# Mutating an antibody Fv against a RelE/ParE family toxin

The target was a type II toxin-antitoxin system RelE/ParE family toxin from Oscillospiraceae.

Target sequence: MKYNVVFEQLAENDLTDIFEYICNKLHEPETAVRIYRSLKKDILSLETMPFRFALLEEKPYKSMGVRCIAIENYTAFYIPDNNTKTVHILRVLYNRRDWQAIL

Starting Fv, numbered sequentially along each chain: VH: QVQLVQSGAEVKKPGASVKVSCKASGYTFTISIINWVRQATGQGLEWMGGMVVNNGETGYAQKFQGRVTMTTNTAISTAYMELSSLRSEDTAVYYCVRTPLADLIILGGGGSSPWGQGTLVTVSS VL: QSVLTQPPSASGTPGQRVTISCSGSSSNIGRMGVSWYQQLPGTAPKLLIYSNNKRPSGVPDRFSGSKSGTSASLAIGGLQSEDEADYYCAARDYDNIPLWVFGGGTRLTVL

Backbone model:
């Protein structure tokens, strides 16, 4: 029923990088806090019905069970594991710059 | 603490097989790739293959295709590499290495850590 | 033959800056980026740089990395005697993502 949402190390690094970019490079500390909280809130919603979003279409990611959720201008990549009742958050990337270049 | 602990050194005759184990701890074993990399004395690192643990898919380096088999037992978080038809040039230290699946969803190359401590396999008559 | 090309050796004196190059292709370094591994004598390799220029916890900031197109570079500033080691670049291949390719390694000597 309820899944444990776990952020993998690279996802933690991604969130830190997003926060530090907005806070320090853009000089928008209030925006940085708001975005960070929004990302965490929407990602934590995956504790229920984590299979509701489609698998990525590319074969290596699809067969690995990778799904994504869009949050504002960011995409979070994750794998739900029904056996352990855990959702593994793999990455949190800015939409057009980071992950589309891979595809 | 994330850790990979490998089985002990092996001495084999040409034509035999060897099976090296790699026990993982401190992370979710199934959301990773386990790679096997070997290194002969004084030589560079040589990737032999890897397995995506959560779906069992394997990729083997062409040099080892037909001689290598990589398997896992997820109940005990353990990976195995078996190399058959051993030759003297297969004498090397064999490492297991974790790649988090997150590394495959990146622009800019993720890394692989940790490495196991290595298993020396000696093939001699 | 290694898929990624590194010089076989490099050297420097304590306190100097040394760079080690790594040359690949569009399908590996170009698209997937690079990681770097340090191997001290008699030990297993250790992750030194990931995602082109990021350091894992515990790696001194005198180690830095960069990527330009299909080439990468590892820089070691403030060279110390304990930096004497073999250094390997590595990358995944976008056209066959499980494939992991290495450079031939660079033996760094601290004079």
């Amino acid at each position: 029923m309820k899944y444990n949402v776990v952020f993998e190390q690279l996802a933690e690094n991604d969130l830190t990088d997003i926060f530090e970019y907005i806070c320090n490079k853009l000089h928008e500390p209030e925006t940085a806090v708001r975005i960070y909280r929004s990302l965490k809130k929407d990602i934590l919603s995956l504790e229920t019905m984590p299979f509701r979003f489609a698998l990525l279409e590319e074969k290596p990611y699809k067969s690995m069970g990778v799904r994504c959720i869009a949050i504002e201008n960011y995409t979070a990549f994750y794998i739900p594991d029904n056996n352990t009742k855990t959702v593994h958050i793999l990455r949190v990337l800015y939409n057009r710059r980071d992950w589309q270049a891979i595809l | 603490q994330v850790q990979l602990v490998q089985s002990g050194a092996e001495v084999k005759k040409p034509g035999a097989s060897v099976k090296v184990s790699c026990k993982a701890s401190g992370y979710t074993f199934t959301i990773s790739i386990i790679n096997w990399v070997r290194q002969a004395t004084g030589q560079g690192l040589e990737w032999m293959g890897g397995m995506v643990v959560n779906n069992g898919e394997t990729g083997y380096a062409q040099k080892f295709q037909g001689r290598v088999t990589m398997t896992t037992n997820t109940a005990i978080s353990t990976a195995y590499m078996e190399l058959s038809s051993l030759r003297s040039e297969d004498t090397a230290v064999y490492y297991c290495v974790r790649t988090p699946l997150a590394d495959l969803i990146i622009l800019g190359g993720g890394g692989s850590s940790p490495w196991g401590q290595g298993t020396l396999v000696t093939v001699s008559s | 033959q290694s898929v990624l090309t590194q010089p076989p050796s490099a050297s420097g004196t304590p306190g100097q800056r040394v760079t080690i190059s790594c040359s690949g292709s569009s399908s590996n370094i170009g698209r997937m980026g690079v990681s770097w591994y340090q191997q001290l004598p008699g030990t297993a390799p250790k992750l030194l740089i990931y995602s082109n220029n990021k350091r894992p916890s515990g790696v001194p900031d005198r180690f830095s990395g960069s990527k330009s197109g299909t080439s990468a570079s590892l820089a070691i500033g403030g060279l110390q005697s304990e930096d004497e080691a073999d250094y390997y670049c590595a990358a995944r291949d976008y056209d066959n993502i499980p494939l992991w390719v290495f450079g031939g390694g660079t033996r760094l000597t601290v004079l």

All structures and effects on binding here are a model's predictions, and none was measured.

## Heavy-chain A102I

Heavy-chain A102I, in CDR-H3, was predicted to destabilize the complex strongly. The alanine had rested against target L10 and L90, but isoleucine gave no reliable binding pose. A spot that suits a methyl group may lack room for a branched side chain.

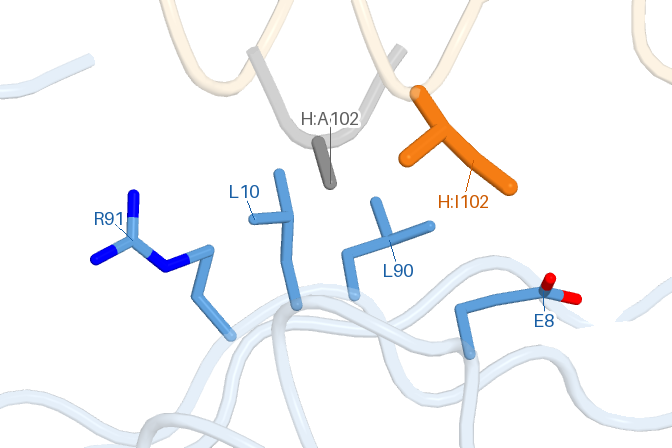
Heavy-chain A102I near target E8, L10, L90 and R91, with the old side chain gray, the new one orange and the target blue. Each close-up shows one of several predicted models, with close polar atoms joined by dashes; the text counts only contacts that most of the models share.

## Heavy-chain L101I and I106V

Together, heavy-chain L101I and I106V in CDR-H3 were predicted to stabilize the complex, and both entered the baseline. Leucine 101 had only grazed target M64 and I79, whereas isoleucine packed against both. The smaller valine at 106 kept the contact with target R91. A snugger hydrophobic fit at 101 is a plausible reason, though the mutations were not separated.

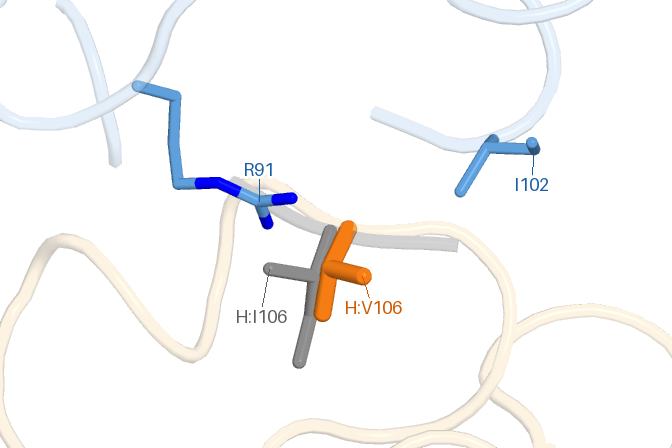
Heavy-chain I106V beside target R91 and I102.

## Heavy-chain I31F

With heavy-chain I31F in CDR-H1, the prediction was a much less stable complex. Isoleucine had packed against target E8 and H88. Phenylalanine kept H88 but traded E8 for I79 and D81, perhaps a poor exchange because it set a bulky nonpolar ring beside the aspartate.

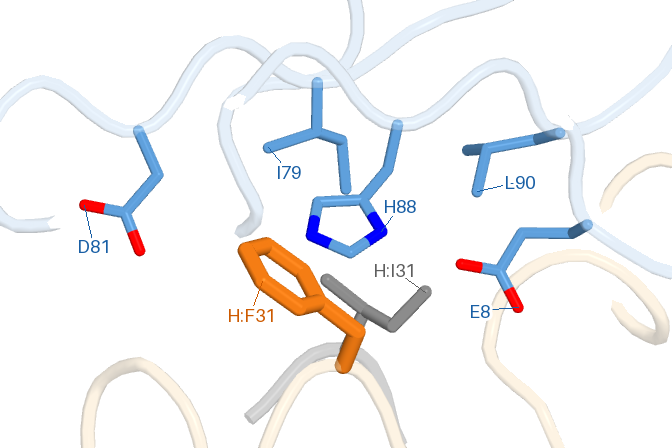
Heavy-chain I31F among target E8, I79, D81, H88 and L90.

## Heavy-chain L104F and I105Y

Severe destabilization was predicted for heavy-chain L104F and I105Y in CDR-H3. L104 had lain against target M64, and I105 against Y61, V66, F77, L90 and R91. Their backbones had hydrogen-bonded to target Y61 and R91, respectively. The candidate had no trustworthy pose, so two aromatic rings may have been more than this largely hydrophobic surface could hold.

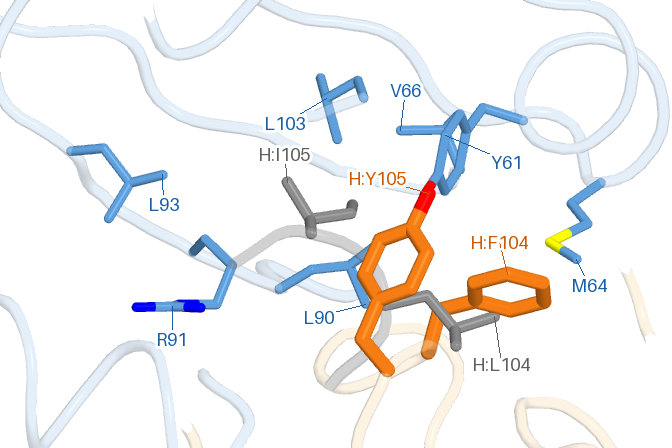
Heavy-chain L104F and I105Y laid onto the baseline's pose, near target Y61, M64, V66, L90 and R91.

## Heavy-chain I31H and N55Q

Pairing heavy-chain I31H in CDR-H1 with N55Q in CDR-H2 was predicted to destabilize the complex sharply. I31 had packed against target E8 and H88, and N55 had hydrogen-bonded to the backbone of target S63. A polar ring or a longer amide could have upset these contacts, but the model could not place the candidate with confidence.

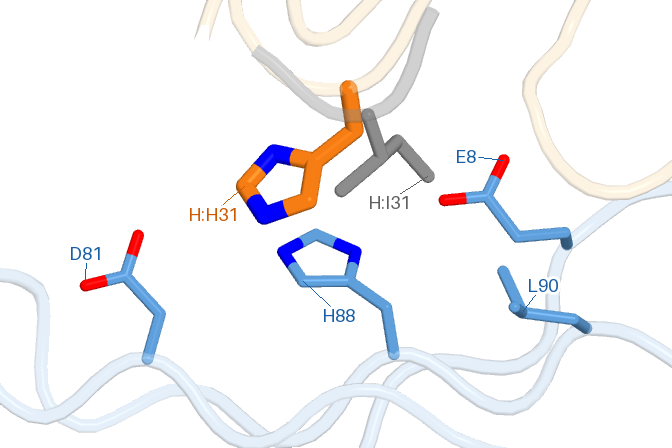
Heavy-chain I31H near target E8, D81, H88 and L90.

## Heavy-chain I33L and A102R

Heavy-chain I33L in CDR-H1 and A102R in CDR-H3 left the predicted complex far less stable. I33 had only brushed target M64, while A102 had sat against target L10 and L90. No dependable pose emerged. A long, charged arginine seems ill suited to those leucines, although I33L may have contributed.

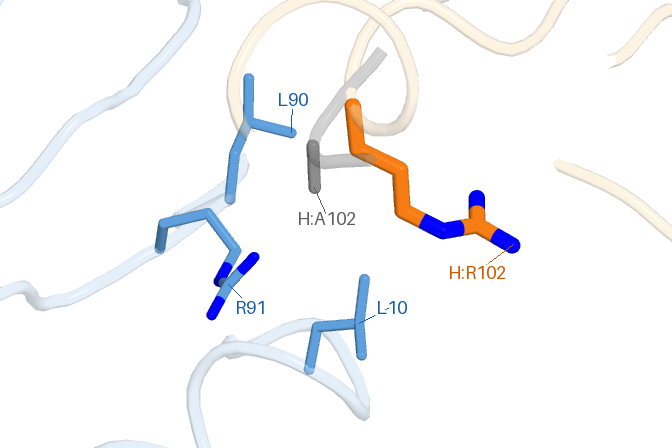
Heavy-chain A102R near target L10, L90 and R91.

## Heavy-chain L104S and light-chain Y94W

The model predicted a large loss of stability for heavy-chain L104S in CDR-H3 with light-chain Y94W in CDR-L3. Serine kept leucine's contacts with target Y61 and M64, though it offers less nonpolar surface. Tryptophan packed against target E58 and L103 but lacked tyrosine's hydrogen bond to the L103 backbone.

Elsewhere, heavy-chain E57 and I105 lost hydrogen bonds to target S63 and R91, and light-chain K54 lost its salt bridge to target D17. New packing by heavy-chain I31 and L107 apparently did not compensate.

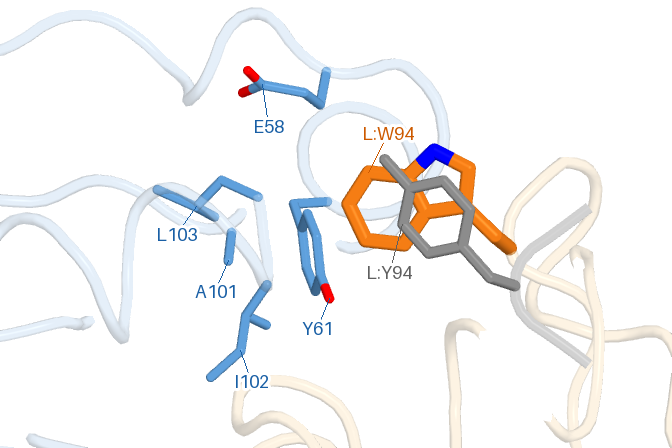
Light-chain Y94W among target E58, Y61, A101, I102 and L103.

## Heavy-chain N55D and V106L

Heavy-chain N55D in CDR-H2, combined with V106L in CDR-H3, was predicted to destabilize the complex greatly. Aspartate lacks asparagine's side-chain hydrogen-bond donor, which may explain why the bond to the target S63 backbone vanished. Heavy-chain E57 also lost its bond to S63. Leucine 106 packed against target L93, W99 and I102 instead of R91, and either mutation could have been responsible for the outcome.

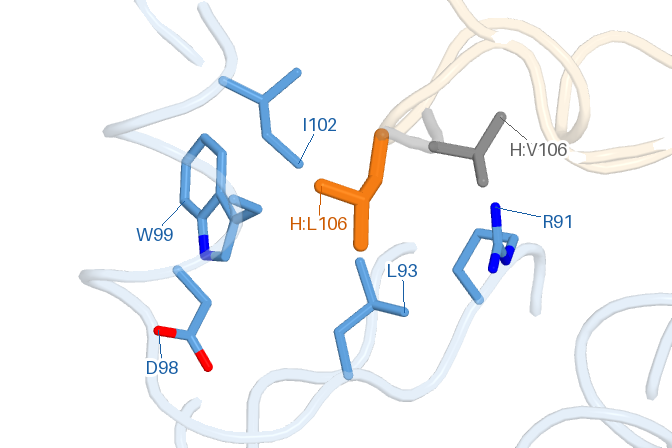
Heavy-chain V106L near target R91, L93, W99 and I102.

## Heavy-chain L107G

A more stable complex was predicted for heavy-chain L107G in CDR-H3, and this candidate became the baseline. Leucine had packed against target I102, which glycine scarcely reached. The contacts do not explain the gain, though glycine's flexibility may have let the loop settle more comfortably.

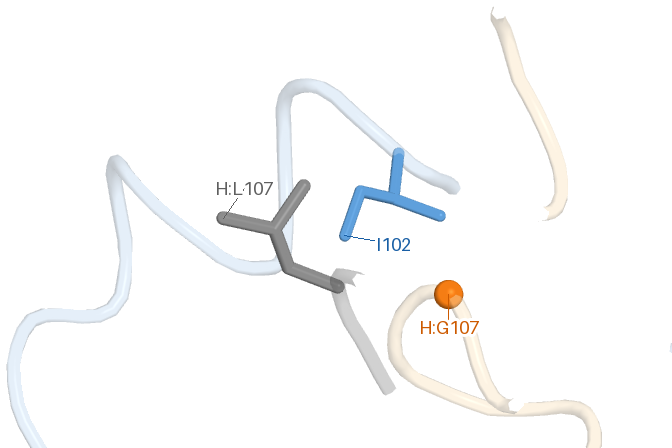
Heavy-chain L107G beside target I102.

## Heavy-chain E57I and L104R

Heavy-chain E57I in CDR-H2 and L104R in CDR-H3 were together predicted to destabilize the complex substantially. Isoleucine replaced glutamate's hydrogen bond to target S63 with packing. Arginine lost leucine's backbone bond to target Y61 and its packing against M64, only skimming those residues and target L103. A charged group probably suited this nonpolar patch poorly, but it was not tested alone.

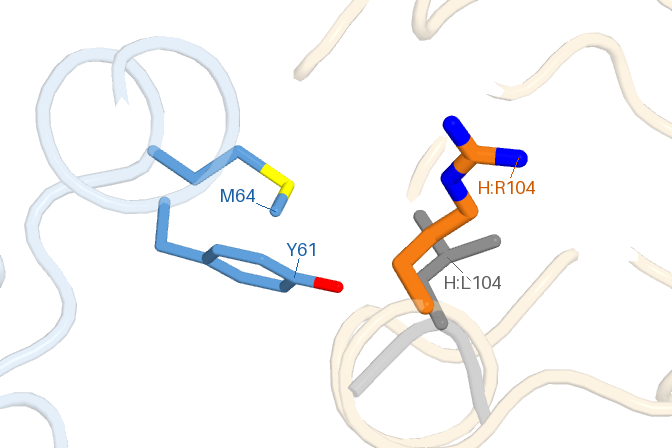
Heavy-chain L104R near target Y61 and M64.

## Heavy-chain A102E and D103Y

Predicted stability fell steeply with heavy-chain A102E and D103Y in CDR-H3. Glutamate kept alanine's contacts with target L10 and L90 but came close to target E8, where like charges would be expected to repel. Tyrosine lay against L10, as aspartate had. Heavy-chain V52 also lost its packing against target M64, and light-chain Y94 its bond to the target L103 backbone.

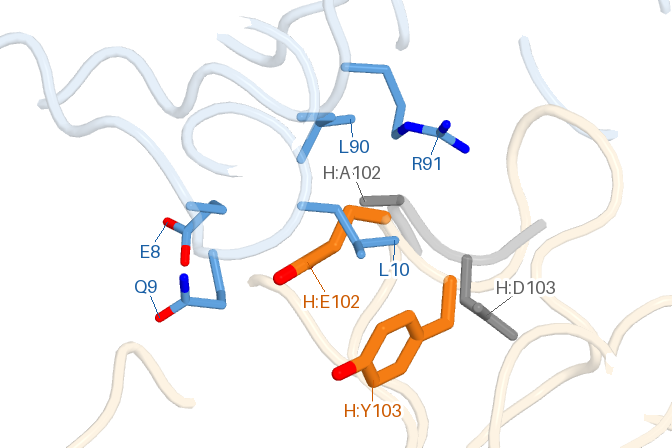
Heavy-chain A102E and D103Y near target E8, L10, L90 and R91.

## Heavy-chain I31F

On the baseline that now carried G107, heavy-chain I31F was predicted to destabilize the complex. Isoleucine had packed against target I79 and H88, and the ring added D81. However, heavy-chain T28 lost target H88, heavy-chain V106 lost target L93, and light-chain Y94 lost its hydrogen bond to target L103. The extra bulk may have nudged the whole Fv.

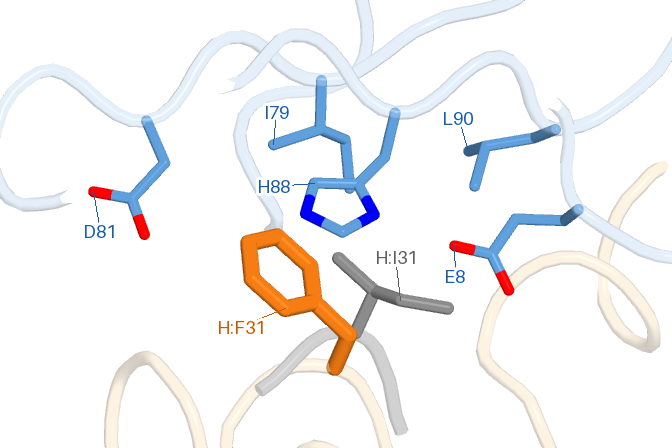
Heavy-chain I31F with target E8, I79, D81, H88 and L90.

## Heavy-chain V52N

The predicted effect of heavy-chain V52N, in CDR-H2, was to destabilize the complex. Valine had packed against target M64, while asparagine made only glancing contact, and light-chain Y94 lost its bond to target L103. A polar amide is probably a poorer partner for methionine than valine's methyl groups.

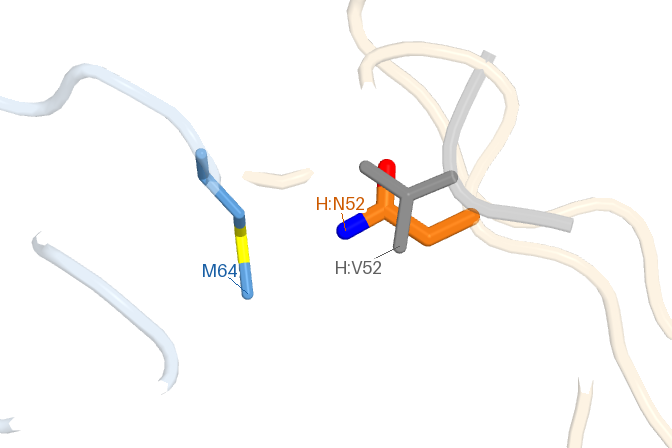
Heavy-chain V52N beside target M64.

## Heavy-chain E57Y and D103M

Heavy-chain E57Y in CDR-H2 and D103M in CDR-H3 were predicted to stabilize the complex, and both were carried forward. Tyrosine packed against target S63 in place of glutamate's hydrogen bond, while methionine had less contact with target L10 than aspartate had. Elsewhere, heavy-chain I31 and I101 gained packing against target L90, and heavy-chain N54 against target I79. Shedding two negative charges may have let the loops sit closer, though neither mutation can be credited alone.

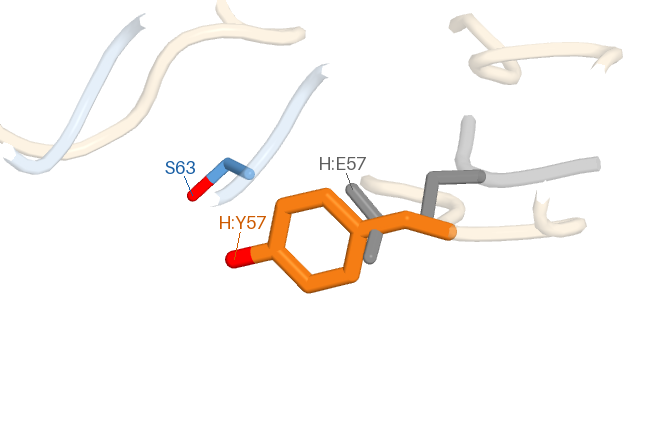
Heavy-chain E57Y beside target S63.

## Heavy-chain V52N and I101L

Combining heavy-chain V52N in CDR-H2 with the CDR-H3 reversion I101L was predicted to destabilize the complex. Asparagine again had little contact with target M64. Leucine kept M64 but lost isoleucine's reach to target I79 and L90. Heavy-chain T30 and N54 lost hydrogen bonds to target D81 and M64, and heavy-chain I31 lost L90. Since V52N had been unfavorable alone, the reversion's share was unclear.

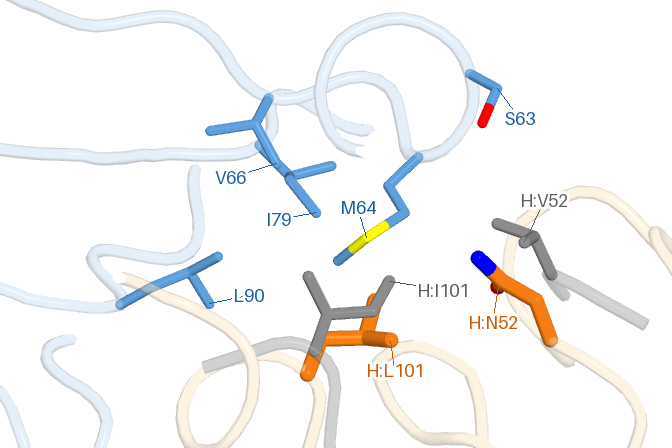
Heavy-chain V52N and I101L near target M64, V66, I79 and L90.

## Heavy-chain T28Q and I105L

For heavy-chain T28Q in CDR-H1 with I105L in CDR-H3, the model predicted marked destabilization. Threonine had packed against target H88, whereas the longer glutamine only grazed target E8. Leucine kept isoleucine's contacts and added target V66. However, heavy-chain I101 lost target L90, and heavy-chain V106 and light-chain R31 lost hydrogen bonds to target Y61 and L103. Either mutation may have shifted the surrounding loops.

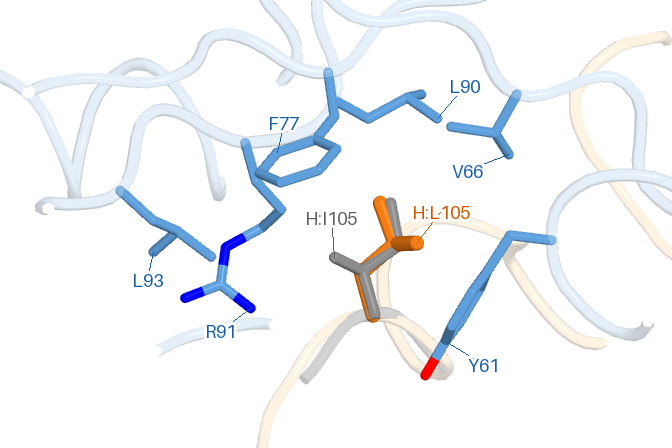
Heavy-chain I105L among target Y61, V66, F77, L90, R91 and L93.

## The final design

The best design carried heavy-chain E57Y, L101I, D103M, I106V and L107G, with the light chain unchanged. It was predicted to form a far more stable complex than the starting Fv, with a confidently modelled interface.

Final sequence: VH: QVQLVQSGAEVKKPGASVKVSCKASGYTFTISIINWVRQATGQGLEWMGGMVVNNGYTGYAQKFQGRVTMTTNTAISTAYMELSSLRSEDTAVYYCVRTPIAMLIVGGGGGSSPWGQGTLVTVSS VL: QSVLTQPPSASGTPGQRVTISCSGSSSNIGRMGVSWYQQLPGTAPKLLIYSNNKRPSGVPDRFSGSKSGTSASLAIGGLQSEDEADYYCAARDYDNIPLWVFGGGTRLTVL

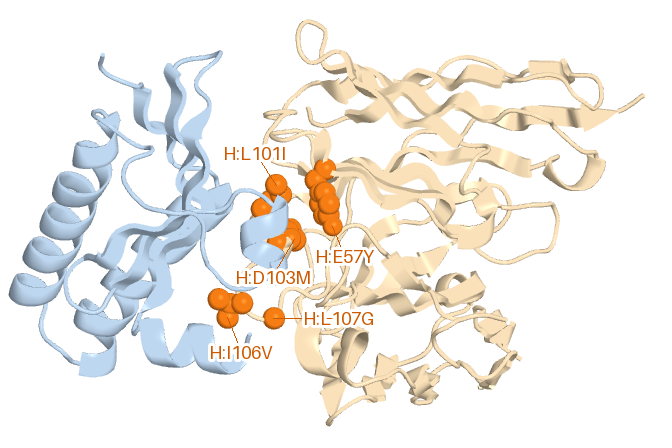
The whole final complex, with the target pale blue, the binder pale orange and the mutated side chains as orange spheres.

## What this target wants

The predictions favored aliphatic side chains over the largely hydrophobic surface formed by target Y61, M64, F77, I79 and L90. Heavy-chain I101, L104 and I105 covered it from CDR-H3, supported by I31 and V52. Heavy-chain V106 reached target L93 and W99, and the backbone of heavy-chain residues 104 to 106 hydrogen-bonded to target Y61 and R91. Alanine was preferred at heavy-chain 102, and glycine over leucine at 107.

Around that core, the favored design kept short polar heavy-chain residues: T28 against target H88, T30 bonded to D81, and N54 and N55 bonded to the M64 and S63 backbone. Heavy-chain Y57 and M103 were favored as a pair over the original acids. Light-chain R31, Y94 and I97 held the edge formed by target P60 and L103.

The predictions argued most directly against isoleucine at heavy-chain 102, phenylalanine at 31 and asparagine at 52. Paired mutations also cautioned against charge at heavy-chain 102, especially an acid near target E8, and against replacing heavy-chain N55, L104 or I105.